Minibinder design against a DUF7000 protein

The target was a protein containing DUF7000, a domain of unknown function. The site lay across several of its strands and the loops and helices around them, with aromatic, aliphatic and charged side chains. The starting binder was a helical protein of 80 residues. All structures and outcomes here were predicted by computer, and none was measured.

Target sequence: MESLQSLIQDYKKQMERGAVPKAYRGLMEYLMALRANLQKKHPDYSLSASLYQGYMDMTYFAFTPKSLQQKKLKIAIVFVHESCRFEAWLAAYNKPVQATYWKWFKESGWNPASLVPTIKGVDSILETILVDEPDFSDLNGLNKKIEQAALKWIKEVEAFLAKH

Starting binder: MTPEQRITQRAAAELERMLFDMPFPSSTRRGGSPETRAIYRRRLRVLQHFLDVARKYGGAPPDLIALAEDVLAEAREALS

In silico complex, binder last:
Amino acid sequence: MESLQSLIQDYKKQMERGAVPKAYRGLMEYLMALRANLQKKHPDYSLSASLYQGYMDMTYFAFTPKSLQQKKLKIAIVFVHESCRFEAWLAAYNKPVQATYWKWFKESGWNPASLVPTIKGVDSILETILVDEPDFSDLNGLNKKIEQAALKWIKEVEAFLAKH
Amino acid sequence: MTPEQRITQRAAAELERMLFDMPFPSSTRRGGSPETRAIYRRRLRVLQHFLDVARKYGGAPPDLIALAEDVLAEAREALS
């Protein structure tokens, strides 16, 4: 394992270049604006009060329709820092709800590519890609892609759960 | 509505809001910063307070009470 001293020297080089701290700040500002925009456009959805900013692993906020909230489920819009992409996650308020719906999705065979392979040590039930390679040079376009992909997927999840 | 029912209804509403806003448990299990863990502990203290208030007069939805109890137990385990 590389030493903390060696890692901090590398960290200092990246901070001196300036691109990484500027990118992180711009990303946080973008996500805060995206959350605010979705809240304004979709008053029937429940959103987190603020971002969970994370430790450069994931940054997310909830974007949950009432039908899922009533089932003690929630949808998160997630930026995954390692891959620099946007995902949507279906998650639960607690482990029993997570396990119940995970088993149900698994046994139904609904969209097996989005089903997490295990819930041990995992917060989600389902994960899907919203935007694999986001274009931050066109923020309005990016907003629309995230919104449209999220709403489409959320409605598919809602429709499946309404039948069962 | 009695004052007791009003108090319980307000506490139940706060429980629902706070349960919705709880961070994912893995965020604390992955060795979150002391600052992140301190914020999380403060949220649990407030959640416990509203749970205690909501229980006091017996009018809160039982499934909400059970959910809050489960979330508190899971969160305390994550912090231990």

Each candidate was made from the working design, the best so far, and compared with it. Swaps always refer to binder residues.

The first candidate carried E74P in helix 4, where the glutamate lay against target N94 and K95 and hydrogen-bonded to the K95 backbone. Predicted engagement of the target waned, and the swap was dropped. No reliable pose emerged. Proline cannot make that side-chain bond and may also have distorted the helix.

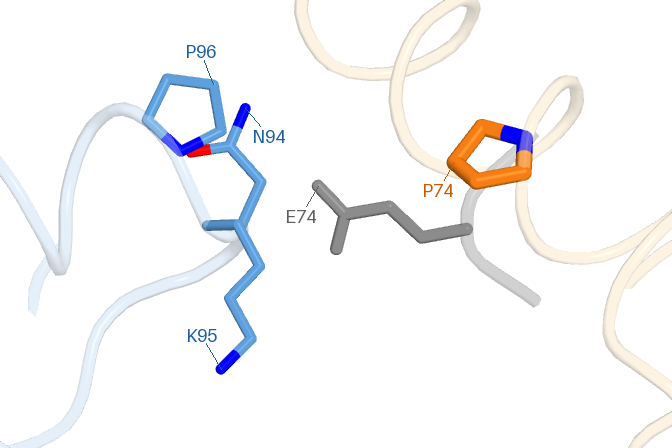
E74P overlaid on the earlier pose near target N94, K95 and P96, with the old side chain gray, the new one orange and target residues blue. In every panel, a dashed line is a polar contact in that particular model; the text follows the consensus of the predictions, so the two can differ.

Y40N replaced a helix 3 tyrosine that had no consistent contact with the target. Modelled binding improved greatly, and this became the working design. N40 made no lasting contact either, although binder S27 gained a backbone hydrogen bond to target Y52. The effect was presumably indirect, perhaps through how helix 3 supported the binding face.

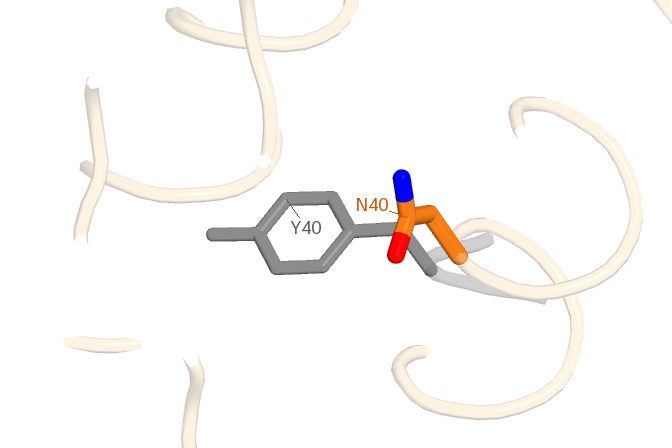
Y40N, with no target residue near enough to draw.

Next came L19M, F20W, S27F and L67I. In helix 1, L19 rested on target Y93, while F20 sat among target S46, L47, A62, T64, Q69 and Y93 and made a backbone hydrogen bond to K74. S27 in helix 2 hydrogen-bonded to target Y52 and Y60, and L67 in helix 4 met target K72, Y93 and N94. This binder was predicted to bind far worse and was set aside. It could not be placed with confidence. The larger rings may have crowded the interface, but no single swap could be blamed.

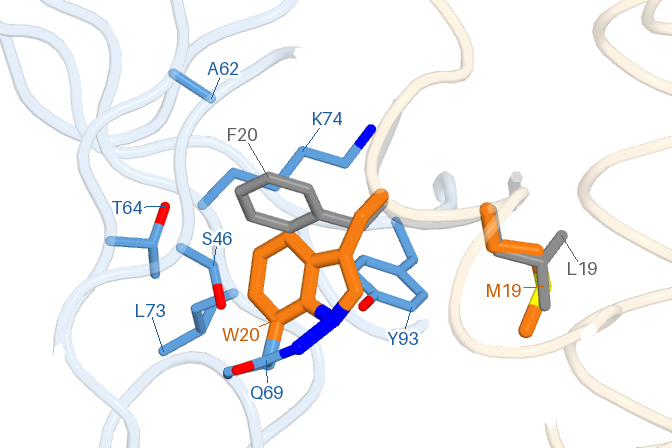
F20W and L19M, with target residues including T64, Q69, K74 and Y93.

Another candidate combined F20Y, D21E, F24Y and S27A. Besides F20 and S27, this altered D21 in helix 1, which hydrogen-bonded to the backbone of target A49. It also altered loop residue F24, which nestled among target Y60, A76, W89, A91 and D123 and bonded to Y60 through its backbone. The set likely disfavored complex formation strongly and was not kept. No dependable pose was found. Tyrosine hydroxyls are costly to bury without partners, and alanine removed the hydroxyl at position 27, so either kind of change might have contributed.

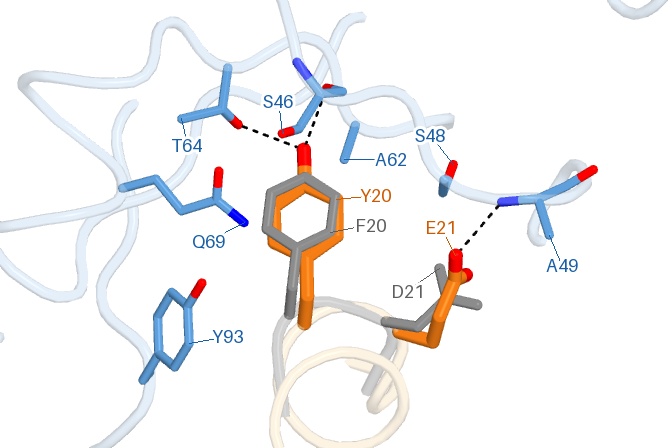
F20Y and D21E, with target residues including S46, A49, T64 and Q69.

F24Y was then joined by T36G, D70E and E74R. T36 in helix 3 hydrogen-bonded to target Y55, D70 in helix 4 did so to target N94, and E74 lay against target N94 and K95. Computed engagement fell sharply, leaving the working design in place. The pose was uncertain. Glycine could have loosened helix 3, and arginine beside target K95 could have been repelled.

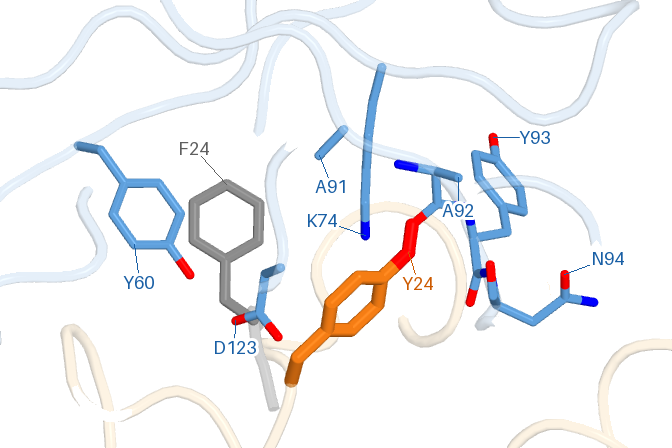
F24Y, with target residues including Y60, A91 and D123.

A further candidate grouped F24Y with S26G, G31S and V71D. S26 in helix 2 bonded to target D123 through both backbone and side chain. Loop residue G31 only grazed target Y55, as V71 in helix 4 did target Y93 and N94. Predicted binding deteriorated greatly, and the swaps were discarded. Again no trustworthy pose resulted. All three candidates containing F24Y fared badly, which suggested that its largely nonpolar pocket disliked a hydroxyl, though the swap was never tested alone.

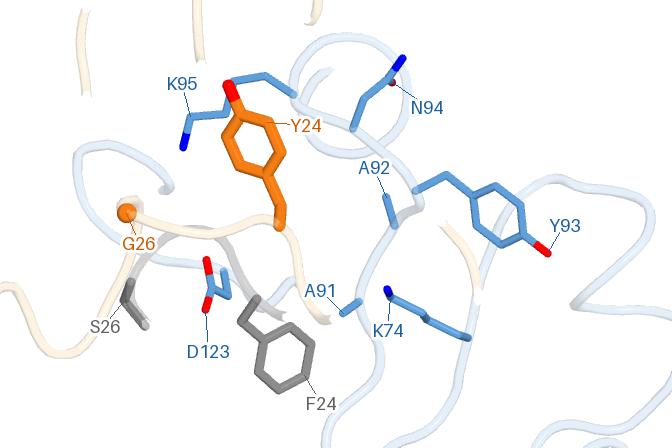
F24Y and S26G, with target residues including A91, Y93 and D123.

E16D shortened a helix 1 glutamate that had no regular target partner. With it in place, the binder was expected to bind about the same, and the working design kept E16. The aspartate just brushed target K72. Keeping the charge at a peripheral position apparently changed little.

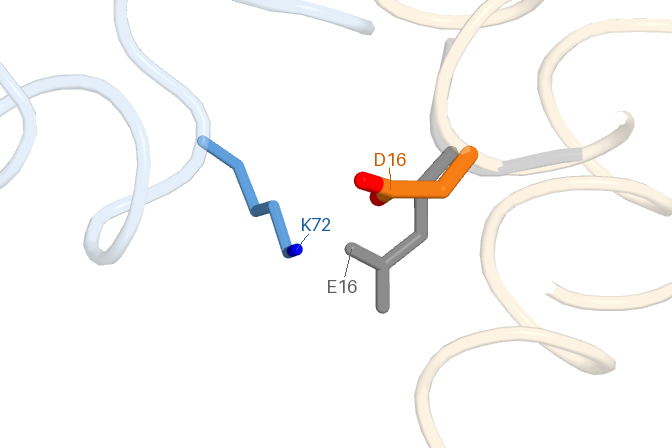
E16D beside target K72.

L19A trimmed the helix 1 leucine resting on target Y93. It likely disfavored complex formation and was dropped. Alanine still reached Y93, binder E16 gained a salt bridge to target K72, and binder D70 settled against target N94, but binder F20 lost touch with target Q69. The smaller side chain probably covered less of the tyrosine ring and let the neighboring packing shift.

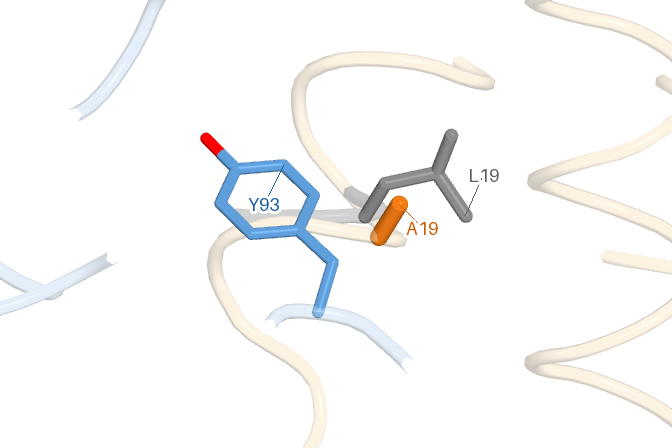
L19A beside target Y93.

A66E and D70S were paired in helix 4. A66 had no stable target contact, while D70 hydrogen-bonded to target N94. Predicted engagement intensified, and both swaps entered the working design. S70 kept the bond to N94, so a negative charge was evidently unnecessary for it, and E66 found no steady partner. The contacts neither explained the gain nor showed which swap produced it.

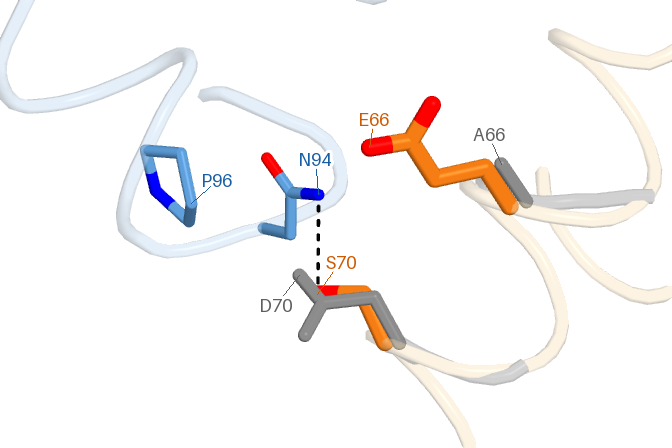
D70S and A66E near target N94 and P96.

The next candidate carried M22K, S26E, S27I and G31Y. Loop residue M22 made a backbone hydrogen bond to target K74, the two serines bonded to target D123, Y52 and Y60, and G31 skimmed target Y55. Modelled binding deteriorated greatly, and none was retained. No confident placement was obtained. Plausible causes included a glutamate facing the like charge of target D123 and the loss of both serine hydroxyls.

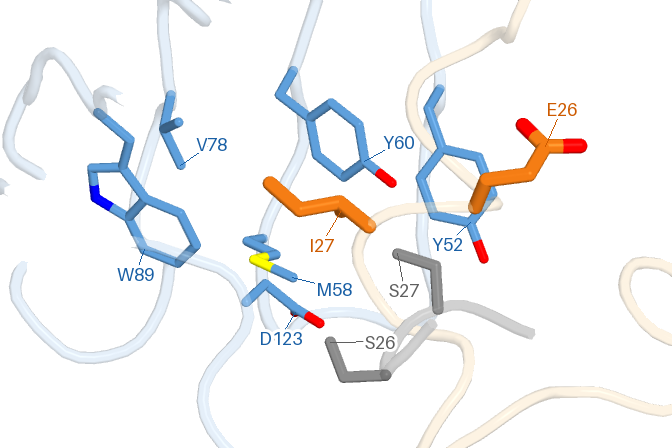
S27I and S26E overlaid on the earlier pose, with target residues including Y52, Y60 and D123.

F20Q and S27M replaced the helix 1 ring lodged between target L47, A62, T64 and their neighbors, and the serine bonded to target Y52 and Y60. This binder was predicted to bind far worse and was set aside. Q20 hydrogen-bonded to target S46 and Q69 and still met Y93, but lost the other packing and the backbone bond to K74. M27 lay against target Y52, G54, M58 and Y60 without hydrogen bonds. Binder L19 and D21 gained bonds to target K74 and Y52, respectively. The new interactions seemingly could not replace the buried ring and the serine's bonds.

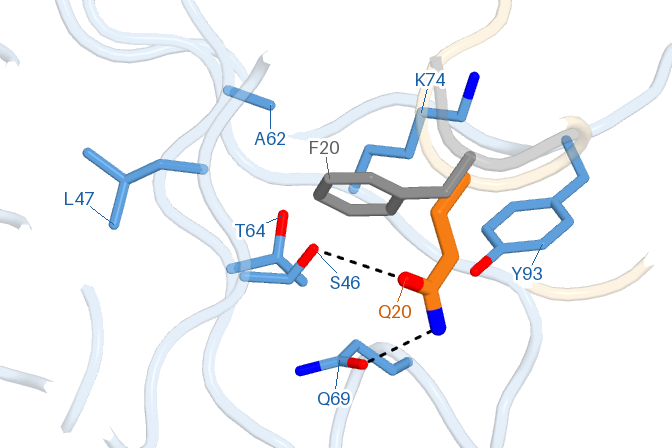
F20Q among target residues including S46, L47, T64 and Q69.

S27F was tried with L67V, altering that same serine and the helix 4 leucine lying on target K72 and Y93. The pair likely disfavored complex formation and was not kept. F27 had no lasting target contact, and binder T36 lost its bond to target Y55. V67 kept both partners, while binder E16 gained interactions with target K72 and Y93, and binder S70 pressed against target N94. The losses around position 27 looked the likelier cause, though the swaps were not separated.

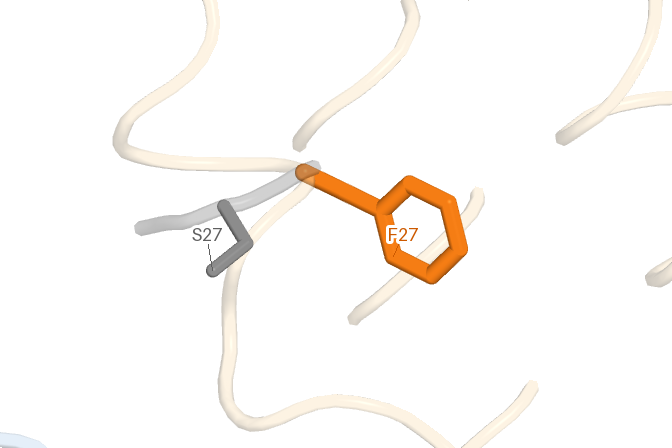
S27F with the old binder overlaid on the new pose and no target residue near enough to draw.

E14R, S27T, R30K and T36I were made together. E14 in helix 1 had no consistent target contact, S27 bonded to target Y52 and Y60, R30 in helix 2 formed a salt bridge with target D57, and T36 bonded to target Y55. Computed engagement waned, and the working design stood. R14 and K30 had no steady partners, T27 and I36 merely touched their tyrosines, and binder F20 no longer packed against target K74. The loss of several polar links was a reasonable explanation, with lysine perhaps too short to hold D57.

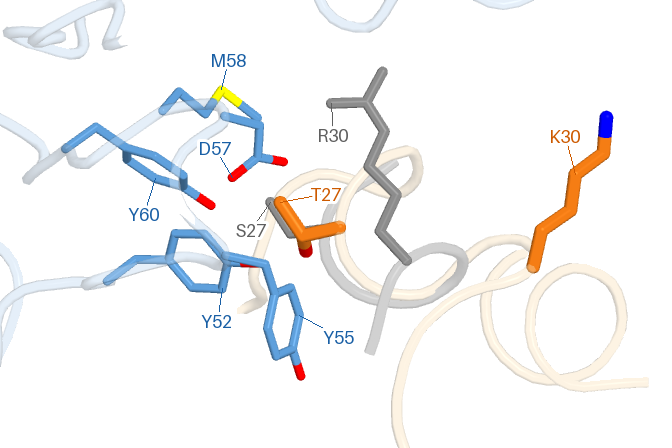
S27T and R30K, with target residues including Y52, D57 and Y60.

S27N alone changed the helix 2 serine bonded to target Y52 and Y60. Predicted binding deteriorated, and serine was retained. Asparagine kept both bonds and added packing against Y60, and binder F24 reached target M58. These contacts did not account for the decline. Serine's small size may have mattered along with its hydrogen bonding.

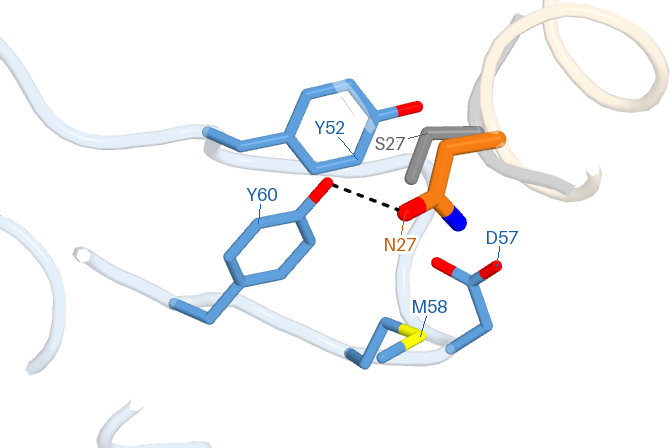
S27N with target Y52, D57, M58 and Y60.

T28I in helix 2 was combined with I39R, R43F and A54L in helix 3. None of the original residues held a steady target contact. This binder was expected to bind better and became the working design. I28 lightly touched target Y52, the other three made no lasting contact, and binder V71 now packed against target Y93. The set may have helped position the helices, but credit could not be assigned to any one swap.

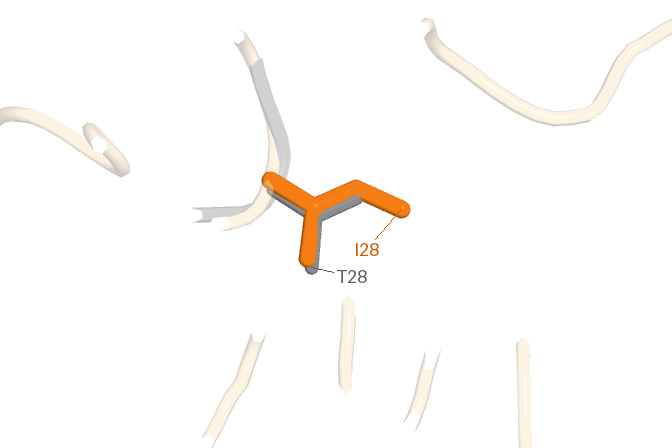
T28I, with no target residue near enough to draw.

That candidate was the best overall, carrying T28I, I39R, Y40N, R43F, A54L, A66E and D70S. Its modelled interface was confident, and its predicted binding was far better than that of the start.

Final binder: MTPEQRITQRAAAELERMLFDMPFPSSIRRGGSPETRARNRRFLRVLQHFLDVLRKYGGAPPDLIELAESVLAEAREALS

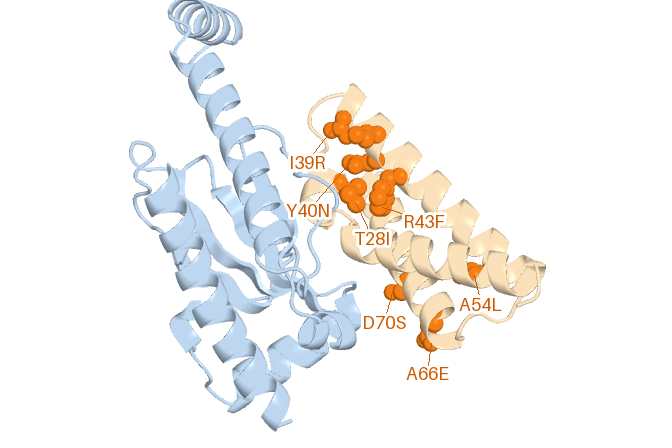
The final complex, with the target pale blue, the binder pale orange and side chains that differ from the start as orange spheres.

The predictions favored keeping two phenylalanines at the center of the interface: F20 against target L47, A62 and T64, and F24 among target Y60, A76, W89 and A91. Backbone bonds from binder F20, M22 and F24 to target K74 and Y60 accompanied them. Target Y93 suited an aliphatic cover from binder L19, L67 and V71, with leucine preferred to alanine at 19. The favored polar partners were binder D21 for the target A49 backbone, S26 for target D123, S27 for target Y52 and Y60, R30 for target D57, S70 for target N94 and E74 for target K95.

The predictions argued against proline at binder position 74 and anything larger than serine at 27. Larger or more polar replacements for the phenylalanines also looked unfavorable, although these were only tested alongside other swaps. Every predicted gain left the central residues intact and came wholly or partly from changes at positions with little or no target contact.